Engineer: The target is a DUF1801 domain-containing protein, with this sequence: MNDLDVFFHDLPRGEKEIALRLRELVLAAAPDFEEKFSYGVPYYFRHSRITCIWPASAPGGPKRGVFIGICRGHLMSNTQGLIEMGNRMQFGLIRYYDVKEIKAEPLMEILQEAIMVDDEIFRAKKIRNRSAGKRR

The starting minibinder is: MDEEDRRLLRELAQIFAEFKESGDKAQAEKFKRIIVREFRRNHGASEEELEEIVDILRQFIENQ

Backbone model:
């Protein structure tokens, strides 16, 4: 059992149920997500940091429940109305207090959009680098 | 440590400040230790960069 499996297993029961369901949906959104610790919690990477799972028992977490973080929340359409930006310019979050609150379909739409945003930024950087390399 | 890491650090400190309703010094100190450890281990932060990180976290955590 790796350190991430231990992290989820050791969560208090209420947080554990929510966090495990979120983990399942995040990993279902992209089979090639790299799951690793960043800032003491699970983060999910492709070209960059895309999303994270932050339970109340982890430092920096909410007072109760779990949030899922959307690292580039400011670039999301948010047509589902789920992403809370607060006073933040970039990082968005969705708070859950009970596993029953997790609506899989709208959350998967958000996760898939976040993946596309990461891909588009990567492709734009790649095109810029190719153009810079051709200049003399 | 790159600019994306610095921005993420600032946003995470901001989130901590939003969830803090009281001066929970124990949680703030634990959060600070985790962030400093992360930047030392996984981002190759210099001692100067680590001092900057501590100052950023102090400002956001202690300002309400």
């Amino acid at each position: 059992m790796n350190d991430l499996d231990v992290f989820f297993h050791d969560l208090p029961r209420g947080e554990k149920e929510i966090a495990l369901r979120l983990r399942e949906l995040v990993l279902a959104a992209a089979p090639d997500f790299e799951e690793k610790f960043s800032y003491g919690v699970p983060y999910y990477f492709r070209h960059s940091r895309i999303t994270c799972i932050w339970p109340a028992s982890a430092p920096g977490g909410p007072k109760r429940g779990v949030f899922i973080g959307i690292c580039r929340g400011h670039l999301m359409s948010n047509t589902q109305g789920l992403i809370e930006m607060g006073n933040r310019m970039q990082f968005g979050l969705i708070r859950y207090y009970d596993v029953k609150e997790i609506k899989a379909e709208p959350l998967m739409e958000i996760l898939q959009e976040a993946i596309m945003v990461d891909d588009e930024i990567f492709r734009a950087k790649k095109i810029r680098n190719r153009s810079a390399g051709k200049r003399r | 440590m790159d600019e994306e890491d610095r921005r993420l650090l600032r946003e995470l400190a901001q989130i901590f400040a939003e969830f803090k309703e009281s001066g929970d010094k124990a949680q703030a100190e634990k959060f600070k230790r985790i962030i400093v450890r992360e930047f030392r281990r996984n981002h190759g932060a210099s001692e100067e960069e680590l001092e900057e990180i501590v100052d950023i976290l102090r400002q956001f955590i202690e300002n309400q």

All structures and binding effects here are predictions, not measurements.

I'm curious whether E11D+E18Q leaves the target bound more firmly than the starting design does.

Analyst: Yes, more firmly, by prediction. The binder's Glu11 hydrogen-bonds to the backbone of target Phe91, whereas Asp11, one carbon shorter, bonds to the backbone along Met89, Gln90 and Phe91. Binder position 18 gives up its salt bridge to target Arg88 and only grazes Arg95. The aspartate's fit to that loop is the likelier source of the gain, though the changes come together. This design becomes the reference, on which further changes are made.

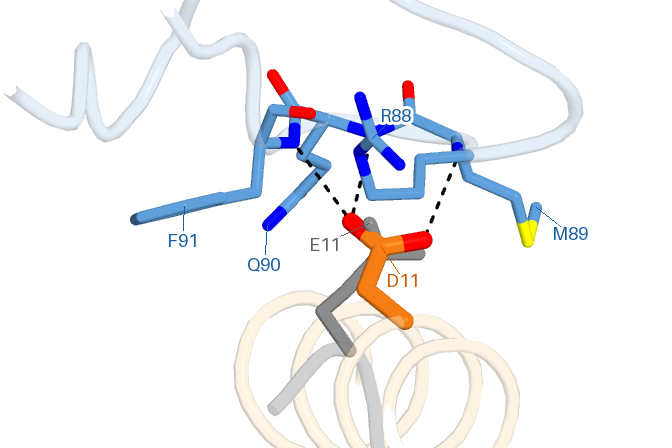
E11D, with the old side chain in gray, the new one in orange, and target Arg88, Met89, Gln90 and Phe91 in blue. Dashes in these pictures mark polar contacts in a single prediction; the text counts only contacts that most of the models share.

Engineer: What's the binding verdict on F31H+H43M?

Analyst: Unfavorable: much weaker predicted binding. In the reference, binder Phe31 rests against target Trp54, Pro59 and Gly60, and binder His43 hydrogen-bonds to target Tyr39. The variant cannot be placed reliably, so its contacts are unknown. A more polar ring at 31 or the loss of the hydrogen-bonding group at 43 could be responsible.

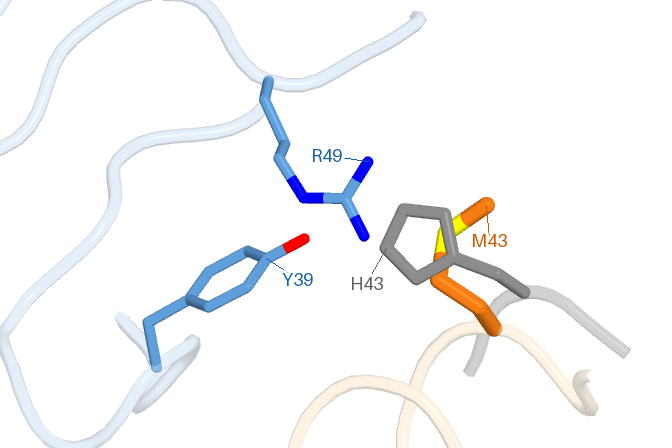
H43M, overlaid on the earlier design's pose, with target Tyr39 and Arg49.

Engineer: Does the D11Y+I35T variant bind more tightly than the reference?

Analyst: No, it is predicted to bind less tightly, and its position on the target is again uncertain. A bulky tyrosine probably cannot reproduce binder Asp11's hydrogen bonds to the target loop. Threonine also puts a polar group where binder Ile35 touches target Tyr39, so either change may contribute.

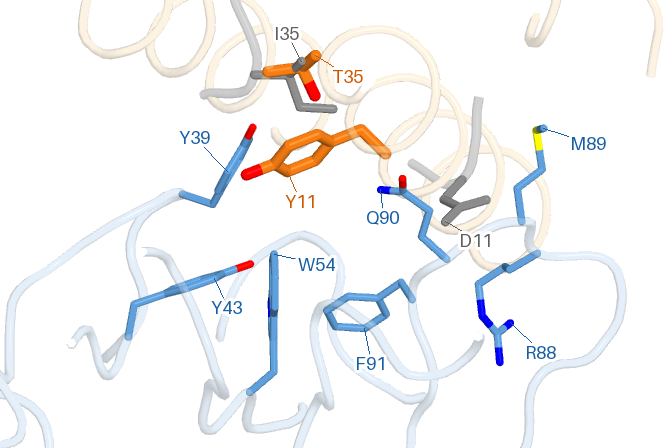
D11Y+I35T, overlaid on the earlier design's pose, with target Tyr39, Trp54 and the Arg88 to Phe91 loop.

Engineer: Does R7H+L8E+I35V favor binding or disfavor it?

Analyst: It strongly favors it in the prediction. Binder Leu8 simply lies against target Tyr39, while Glu8 hydrogen-bonds to that tyrosine and forms a salt bridge with target Arg49. Binder His7 keeps the arginine's contacts with target Met89 and Gln90, and binder Val35 stays on target Tyr39. The glutamate's new polar partners are a plausible explanation, although its effect is not isolated. All three changes enter the reference.

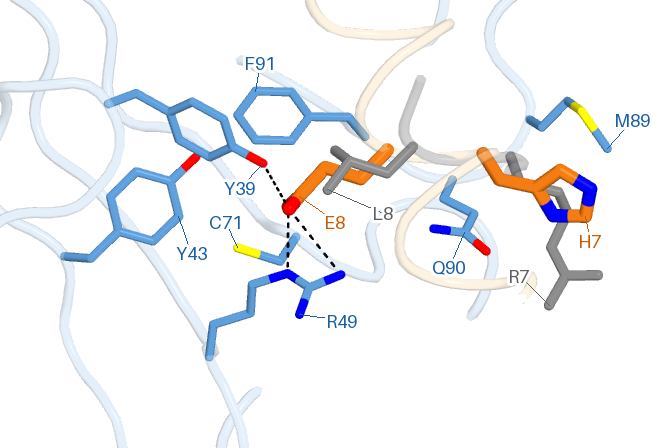
L8E and R7H with target Tyr39, Arg49, Met89, Gln90 and their neighbors.

Engineer: I'd appreciate your insight on E8S+F19K. Is the target held more firmly?

Analyst: No, far less firmly, as modelled. Binder Ser8, short and uncharged, loses the salt bridge to target Arg49 and hardly reaches Tyr39. Binder Phe19 sits against target Gly61, Pro62, Phe67, Leu93 and Arg95. Lysine there keeps Gly61 and Pro62 and bonds to the backbone of target Ala56, but loses the rest. Both the missing charge pair and the reduced nonpolar contact probably cost something.

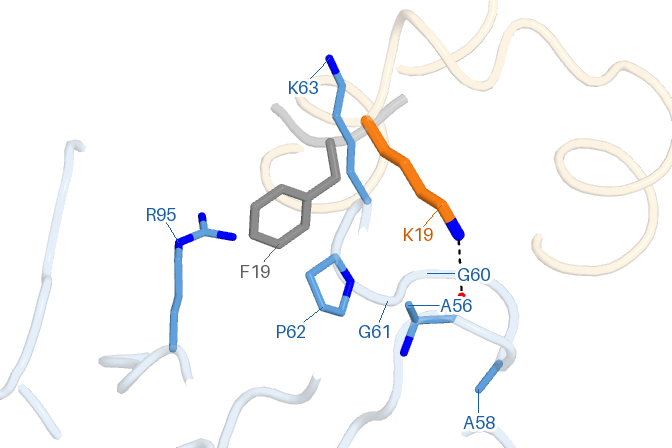
F19K with target Ala56, Gly61, Pro62, Arg95 and their neighbors.

Engineer: What's the verdict on E38T?

Analyst: Favorable: much stronger computed binding. Like the glutamate, binder Thr38 touches target Ser38 and Tyr39 and hydrogen-bonds to the latter's backbone, though the bond to Ser38 goes. The binder shifts, bringing its Arg10 and Asp11 against target Met89 and its Ile15 onto target Trp54, while its Leu12 leaves target Trp54 and Phe91. A short, neutral side chain may let the second helix settle better here. The reference now includes Thr38.

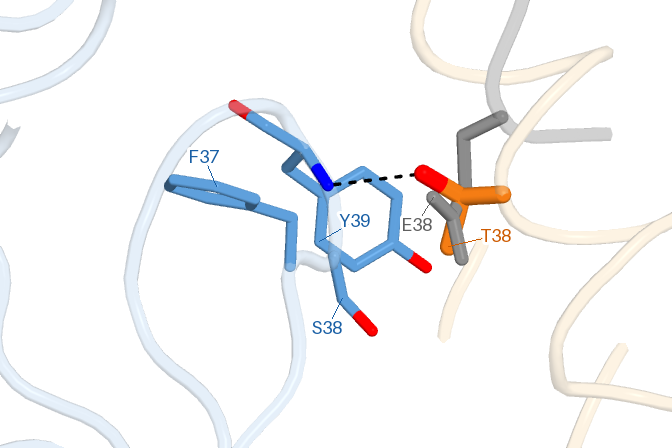
E38T with target Phe37, Ser38 and Tyr39.

Engineer: Does H43R bind more tightly than this reference?

Analyst: No, it is expected to bind far less tightly. His43, in a binder loop, now lies against target Arg49. Arginine keeps that contact but places one positive charge beside another, which suggests repulsion. The neighboring binder Asn42 also loses its hydrogen bond to target Ser38 and its contact with Phe45.

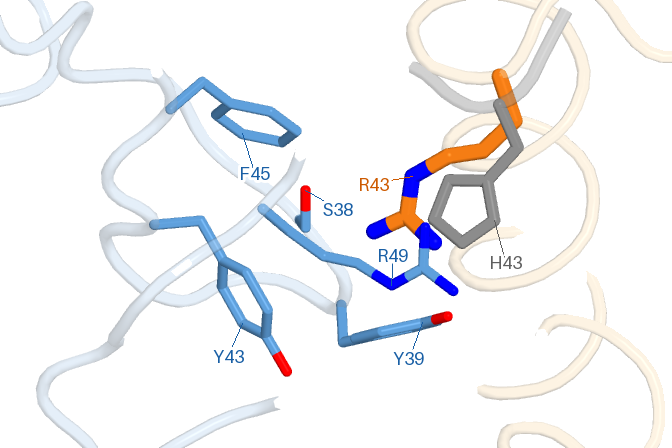
H43R with target Ser38, Tyr39, Tyr43, Phe45 and Arg49.

Engineer: Does Q14M+K20S help binding or hinder it?

Analyst: It greatly hinders predicted binding. Binder Gln14 lies against target Arg88, and methionine touches Asn87 as well. Binder Lys20 has no lasting contact, and serine merely brushes target Lys63. Binder Ile15 also moves from target Trp54 and Gly60 to Phe67 and Arg88. That rearrangement may matter, but this pair cannot show which change is responsible.

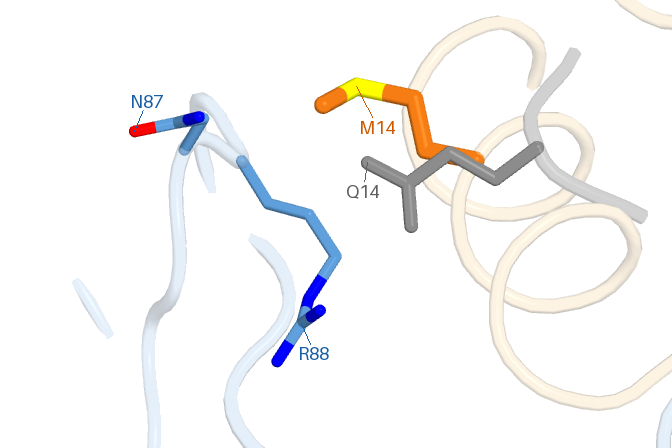
Q14M with target Asn87 and Arg88.

Engineer: I wonder whether R40G+Q59H+F60E gives a firmer hold on the target.

Analyst: No, the computed hold is much weaker. None of these binder positions contacts the target consistently, before or after, yet the pose moves and binder Arg10 and Asp11 stop resting on target Met89. The cause may lie in the binder's own fold: glycine tends to destabilize helices, and replacing phenylalanine with a charge could disturb how the third helix packs.

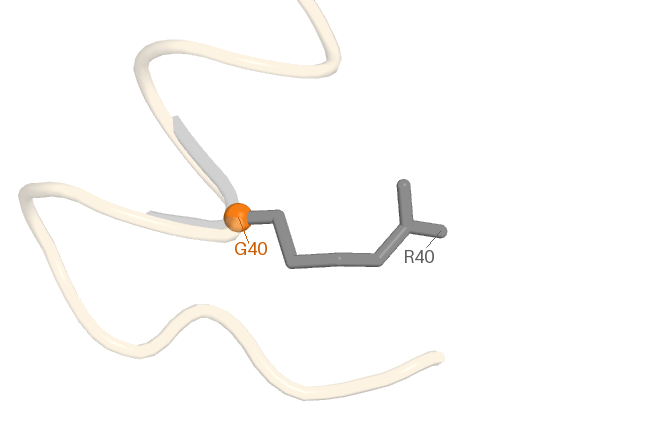
R40G, with the old binder overlaid on the new pose and no target residue near enough to draw.

Engineer: What's the binding verdict on N42E?

Analyst: Unfavorable: weaker binding is predicted. Binder Asn42 touches target Lys36 and Phe45 and hydrogen-bonds to Ser38 and the backbone of Phe37. Glutamate keeps only the Ser38 bond and adds a salt bridge to target Arg49. Meanwhile, binder Asp5 and Glu8 lose their bridges to that same arginine. The new acid appears to compete for a partner that is already engaged.

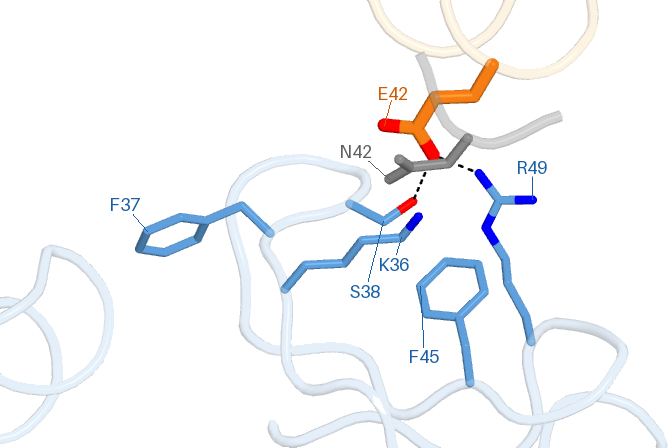
N42E with target Lys36, Phe37, Ser38, Phe45 and Arg49.

Engineer: Does N42E+R58E bind more tightly than the reference?

Analyst: No, less tightly, by prediction. Binder Glu42 again takes target Arg49 from binder Asp5 and Glu8, this time with a shift in pose. Position 58, on the binder's third helix, has no stable contact with either side chain, and reversing its charge brings no evident rescue.

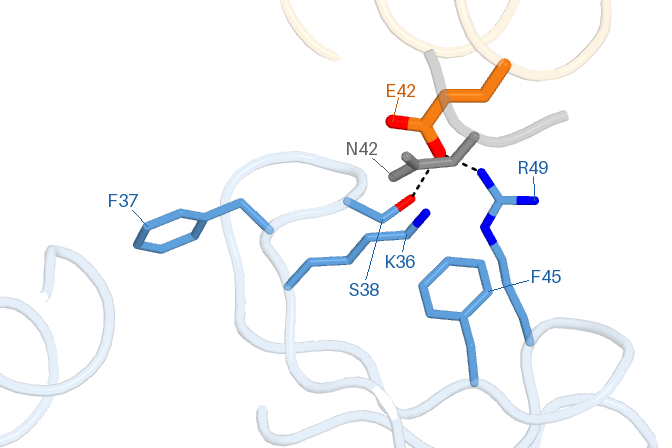
N42E beside target Ser38, Arg49 and nearby residues.

Engineer: Does N42E+N63G favor binding or disfavor it?

Analyst: It heavily disfavors modelled binding. The pose moves, and binder Glu42 makes the same exchange at target Arg49. Binder residue 63 does not engage the target as asparagine or glycine, so the contacts don't explain why the loss exceeds that of N42E alone.

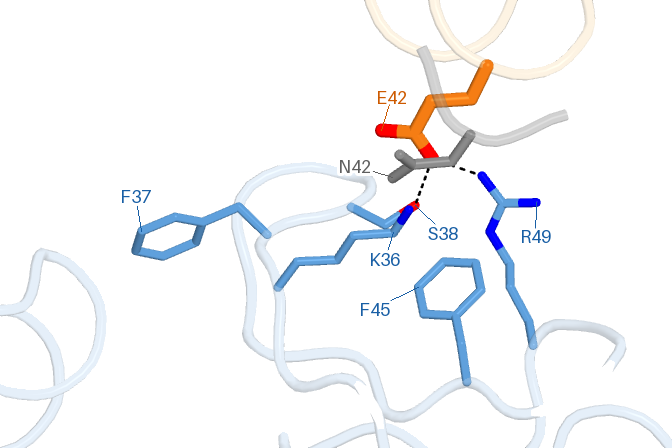
N42E among target Lys36, Phe37, Ser38, Phe45 and Arg49.

Engineer: I'm curious about Q14M+E51Q. Is the target bound more firmly?

Analyst: No, the prediction is far less firmly. Binder Met14 touches target Arg88 as the glutamine does, and binder position 51 stays out of the interface. Only the contact between binder Phe19 and target Pro59 disappears, which explains little. Still, Q14M now appears in two much weaker designs, making it a suspect.

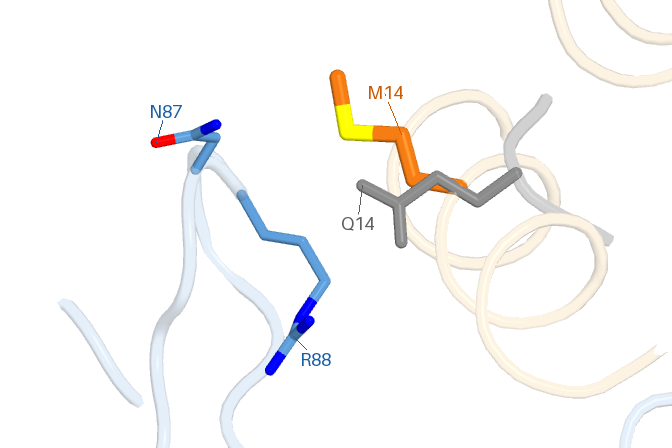
Q14M beside target Asn87 and Arg88.

Engineer: What's the verdict on R10Q?

Analyst: Indifferent: no real change in predicted binding. Binder Gln10 leans on target Met89 just as the arginine does, so that contact seems not to need a positive charge. Binder Gln14 loses touch with target Arg88 at no apparent cost. The reference keeps Arg10.

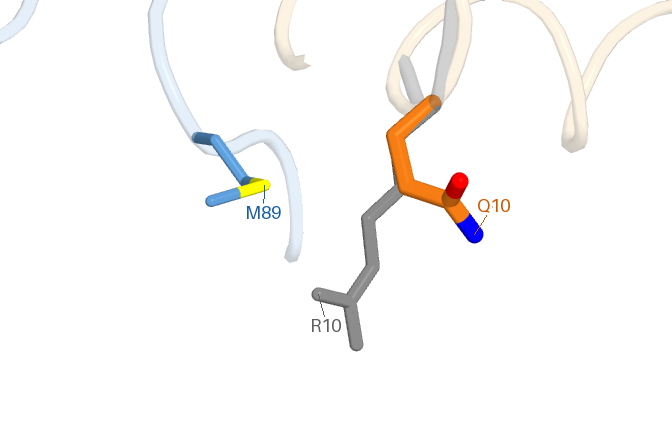
R10Q with target Met89.

Engineer: Does the R10Q+F39Y variant bind more tightly?

Analyst: No, much less tightly, as computed. Binder Gln10 still touches target Met89. The binder's new Tyr39 keeps the phenylalanine's contact with the target's Tyr39 and adds a hydrogen bond to it, while binder Ile15 leaves target Trp54. Since R10Q alone is neutral, the added hydroxyl is the likelier cause.

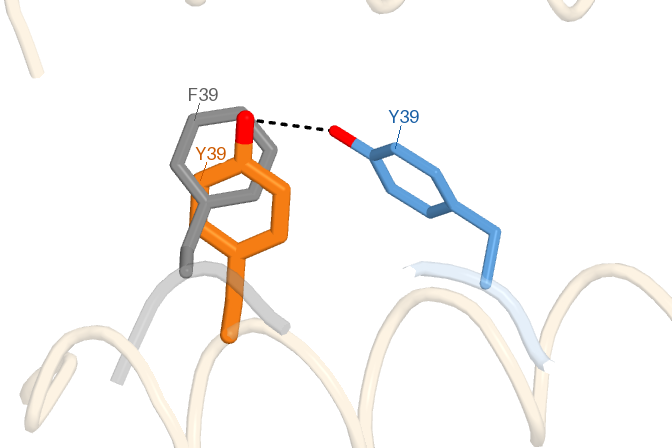
The binder's F39Y with the target's Tyr39.

Engineer: Does E21P+F39Y+H43R work for binding or against it?

Analyst: Strongly against it, the predictions say. Binder Arg43 again puts a positive charge near target Arg49, and binder Tyr39 again hydrogen-bonds to target Tyr39. Binder position 21 makes no persistent contact either way, though proline could distort the first helix. Their separate contributions can't be read from this design.

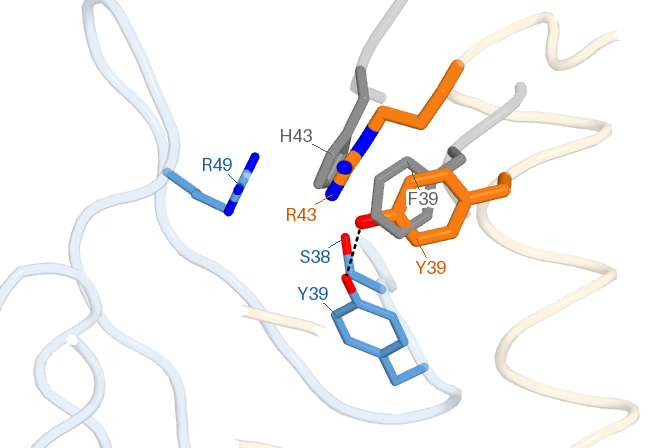
H43R and F39Y with target Ser38, Tyr39 and Arg49.

Engineer: I'd value your view on whether Q14M alone holds the target more firmly.

Analyst: No, far less firmly in the prediction, so this change is enough for a large loss. Binder Met14 touches target Asn87 as well as Arg88, but the pose shifts. Binder Arg10 leaves target Met89, and binder Ile15 leaves target Trp54 and Gly60. The methionine designs differ in their contacts, so no single lost contact explains them all. A polar amide may simply suit this polar stretch of the target better.

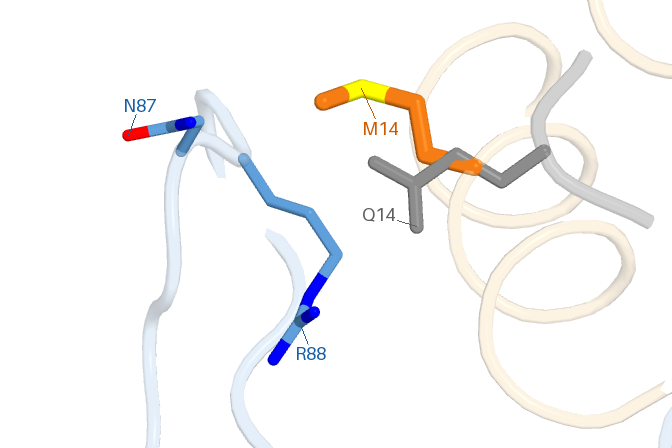
Q14M next to target Asn87 and Arg88.

Engineer: What's the binding verdict on R10Q+K25L+K30N?

Analyst: Indifferent: expected binding is about the same. Binder Gln10 only skims target Met89, and binder positions 25 and 30, on the second helix, have no regular contact before or after. These sites appear to tolerate the changes, and the reference stays as it is.

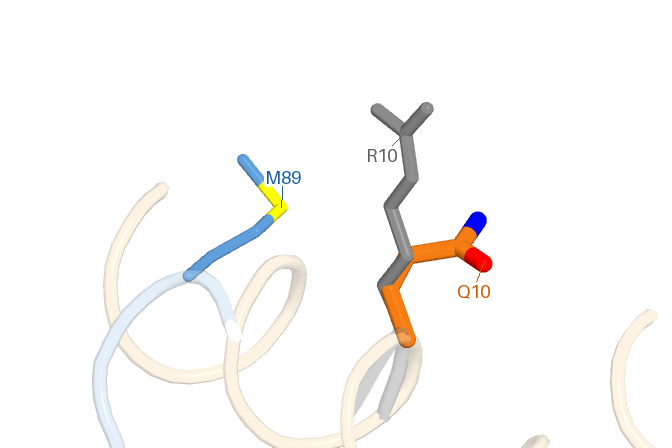
R10Q beside target Met89.

Engineer: Does F39Y by itself bind more tightly than the reference?

Analyst: No, it is predicted to bind far less tightly. The hydrogen bond to target Tyr39 forms again, but the binder moves, and its Arg10, Gln14 and Ile15 lose target Met89, Arg88 and Trp54, respectively. Every design with F39Y loses that Ile15 contact, so accommodating the hydroxyl may cost more elsewhere than its bond returns.

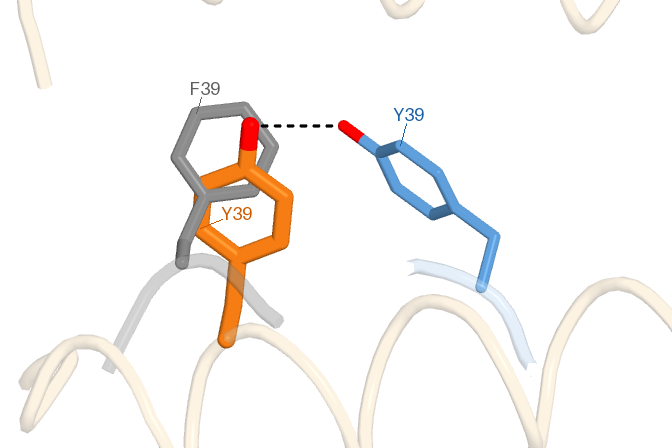
F39Y on the binder beside Tyr39 on the target.

Engineer: Which design is best overall?

Analyst: The one carrying R7H+L8E+E11D+E18Q+I35V+E38T. It is predicted to bind far more strongly than the start, and its interface is modelled with confidence. Its sequence is: MDEEDRHELRDLAQIFAQFKESGDKAQAEKFKRIVVRTFRRNHGASEEELEEIVDILRQFIENQ

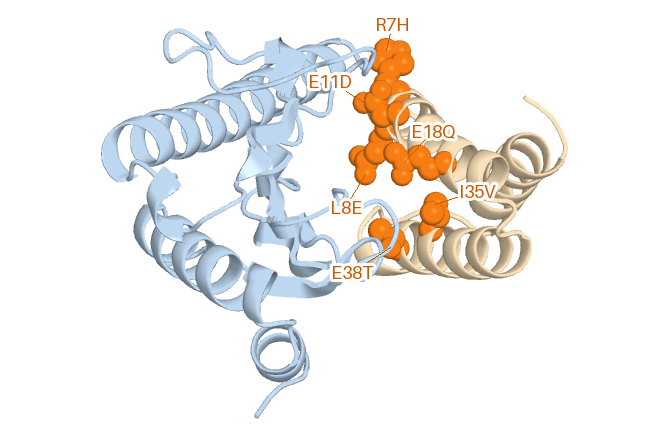
The whole final complex, with the target in pale blue, the binder in pale orange and side chains that differ from the start as orange spheres.

Engineer: What does this target want from a binder?

Analyst: On the binder's first helix, the predictions favor well-placed acids: a short Asp11 for the backbone of target Met89 to Phe91, and Glu8 for target Tyr39 and Arg49. Both arrive with other changes, so their individual credit is inferred. Binder Glu4 and Asp5 add salt bridges to target Arg72 and Arg49. Binder position 14 does better as glutamine than methionine, while its nonpolar Ile15 and Phe19 cover target Trp54, Pro59 and Gly60.

On the second helix, they favor surrounding target Tyr39 with the binder's nonpolar Phe31, Ile34, Val35 and Phe39. A small, neutral Thr38 gives the clearest gain from a single change, and binder Asn42 supplies an amide for the target strand at Phe37 and Ser38.

The predictions argue against arginine at binder position 43, a competing acid at 42 and a hydroxyl on the ring at 39. They also suggest caution with changes that could unsettle the binder's fold, even away from the target. Here a new hydrogen bond or salt bridge can come with weaker predicted binding, so each needs weighing against the contacts it displaces.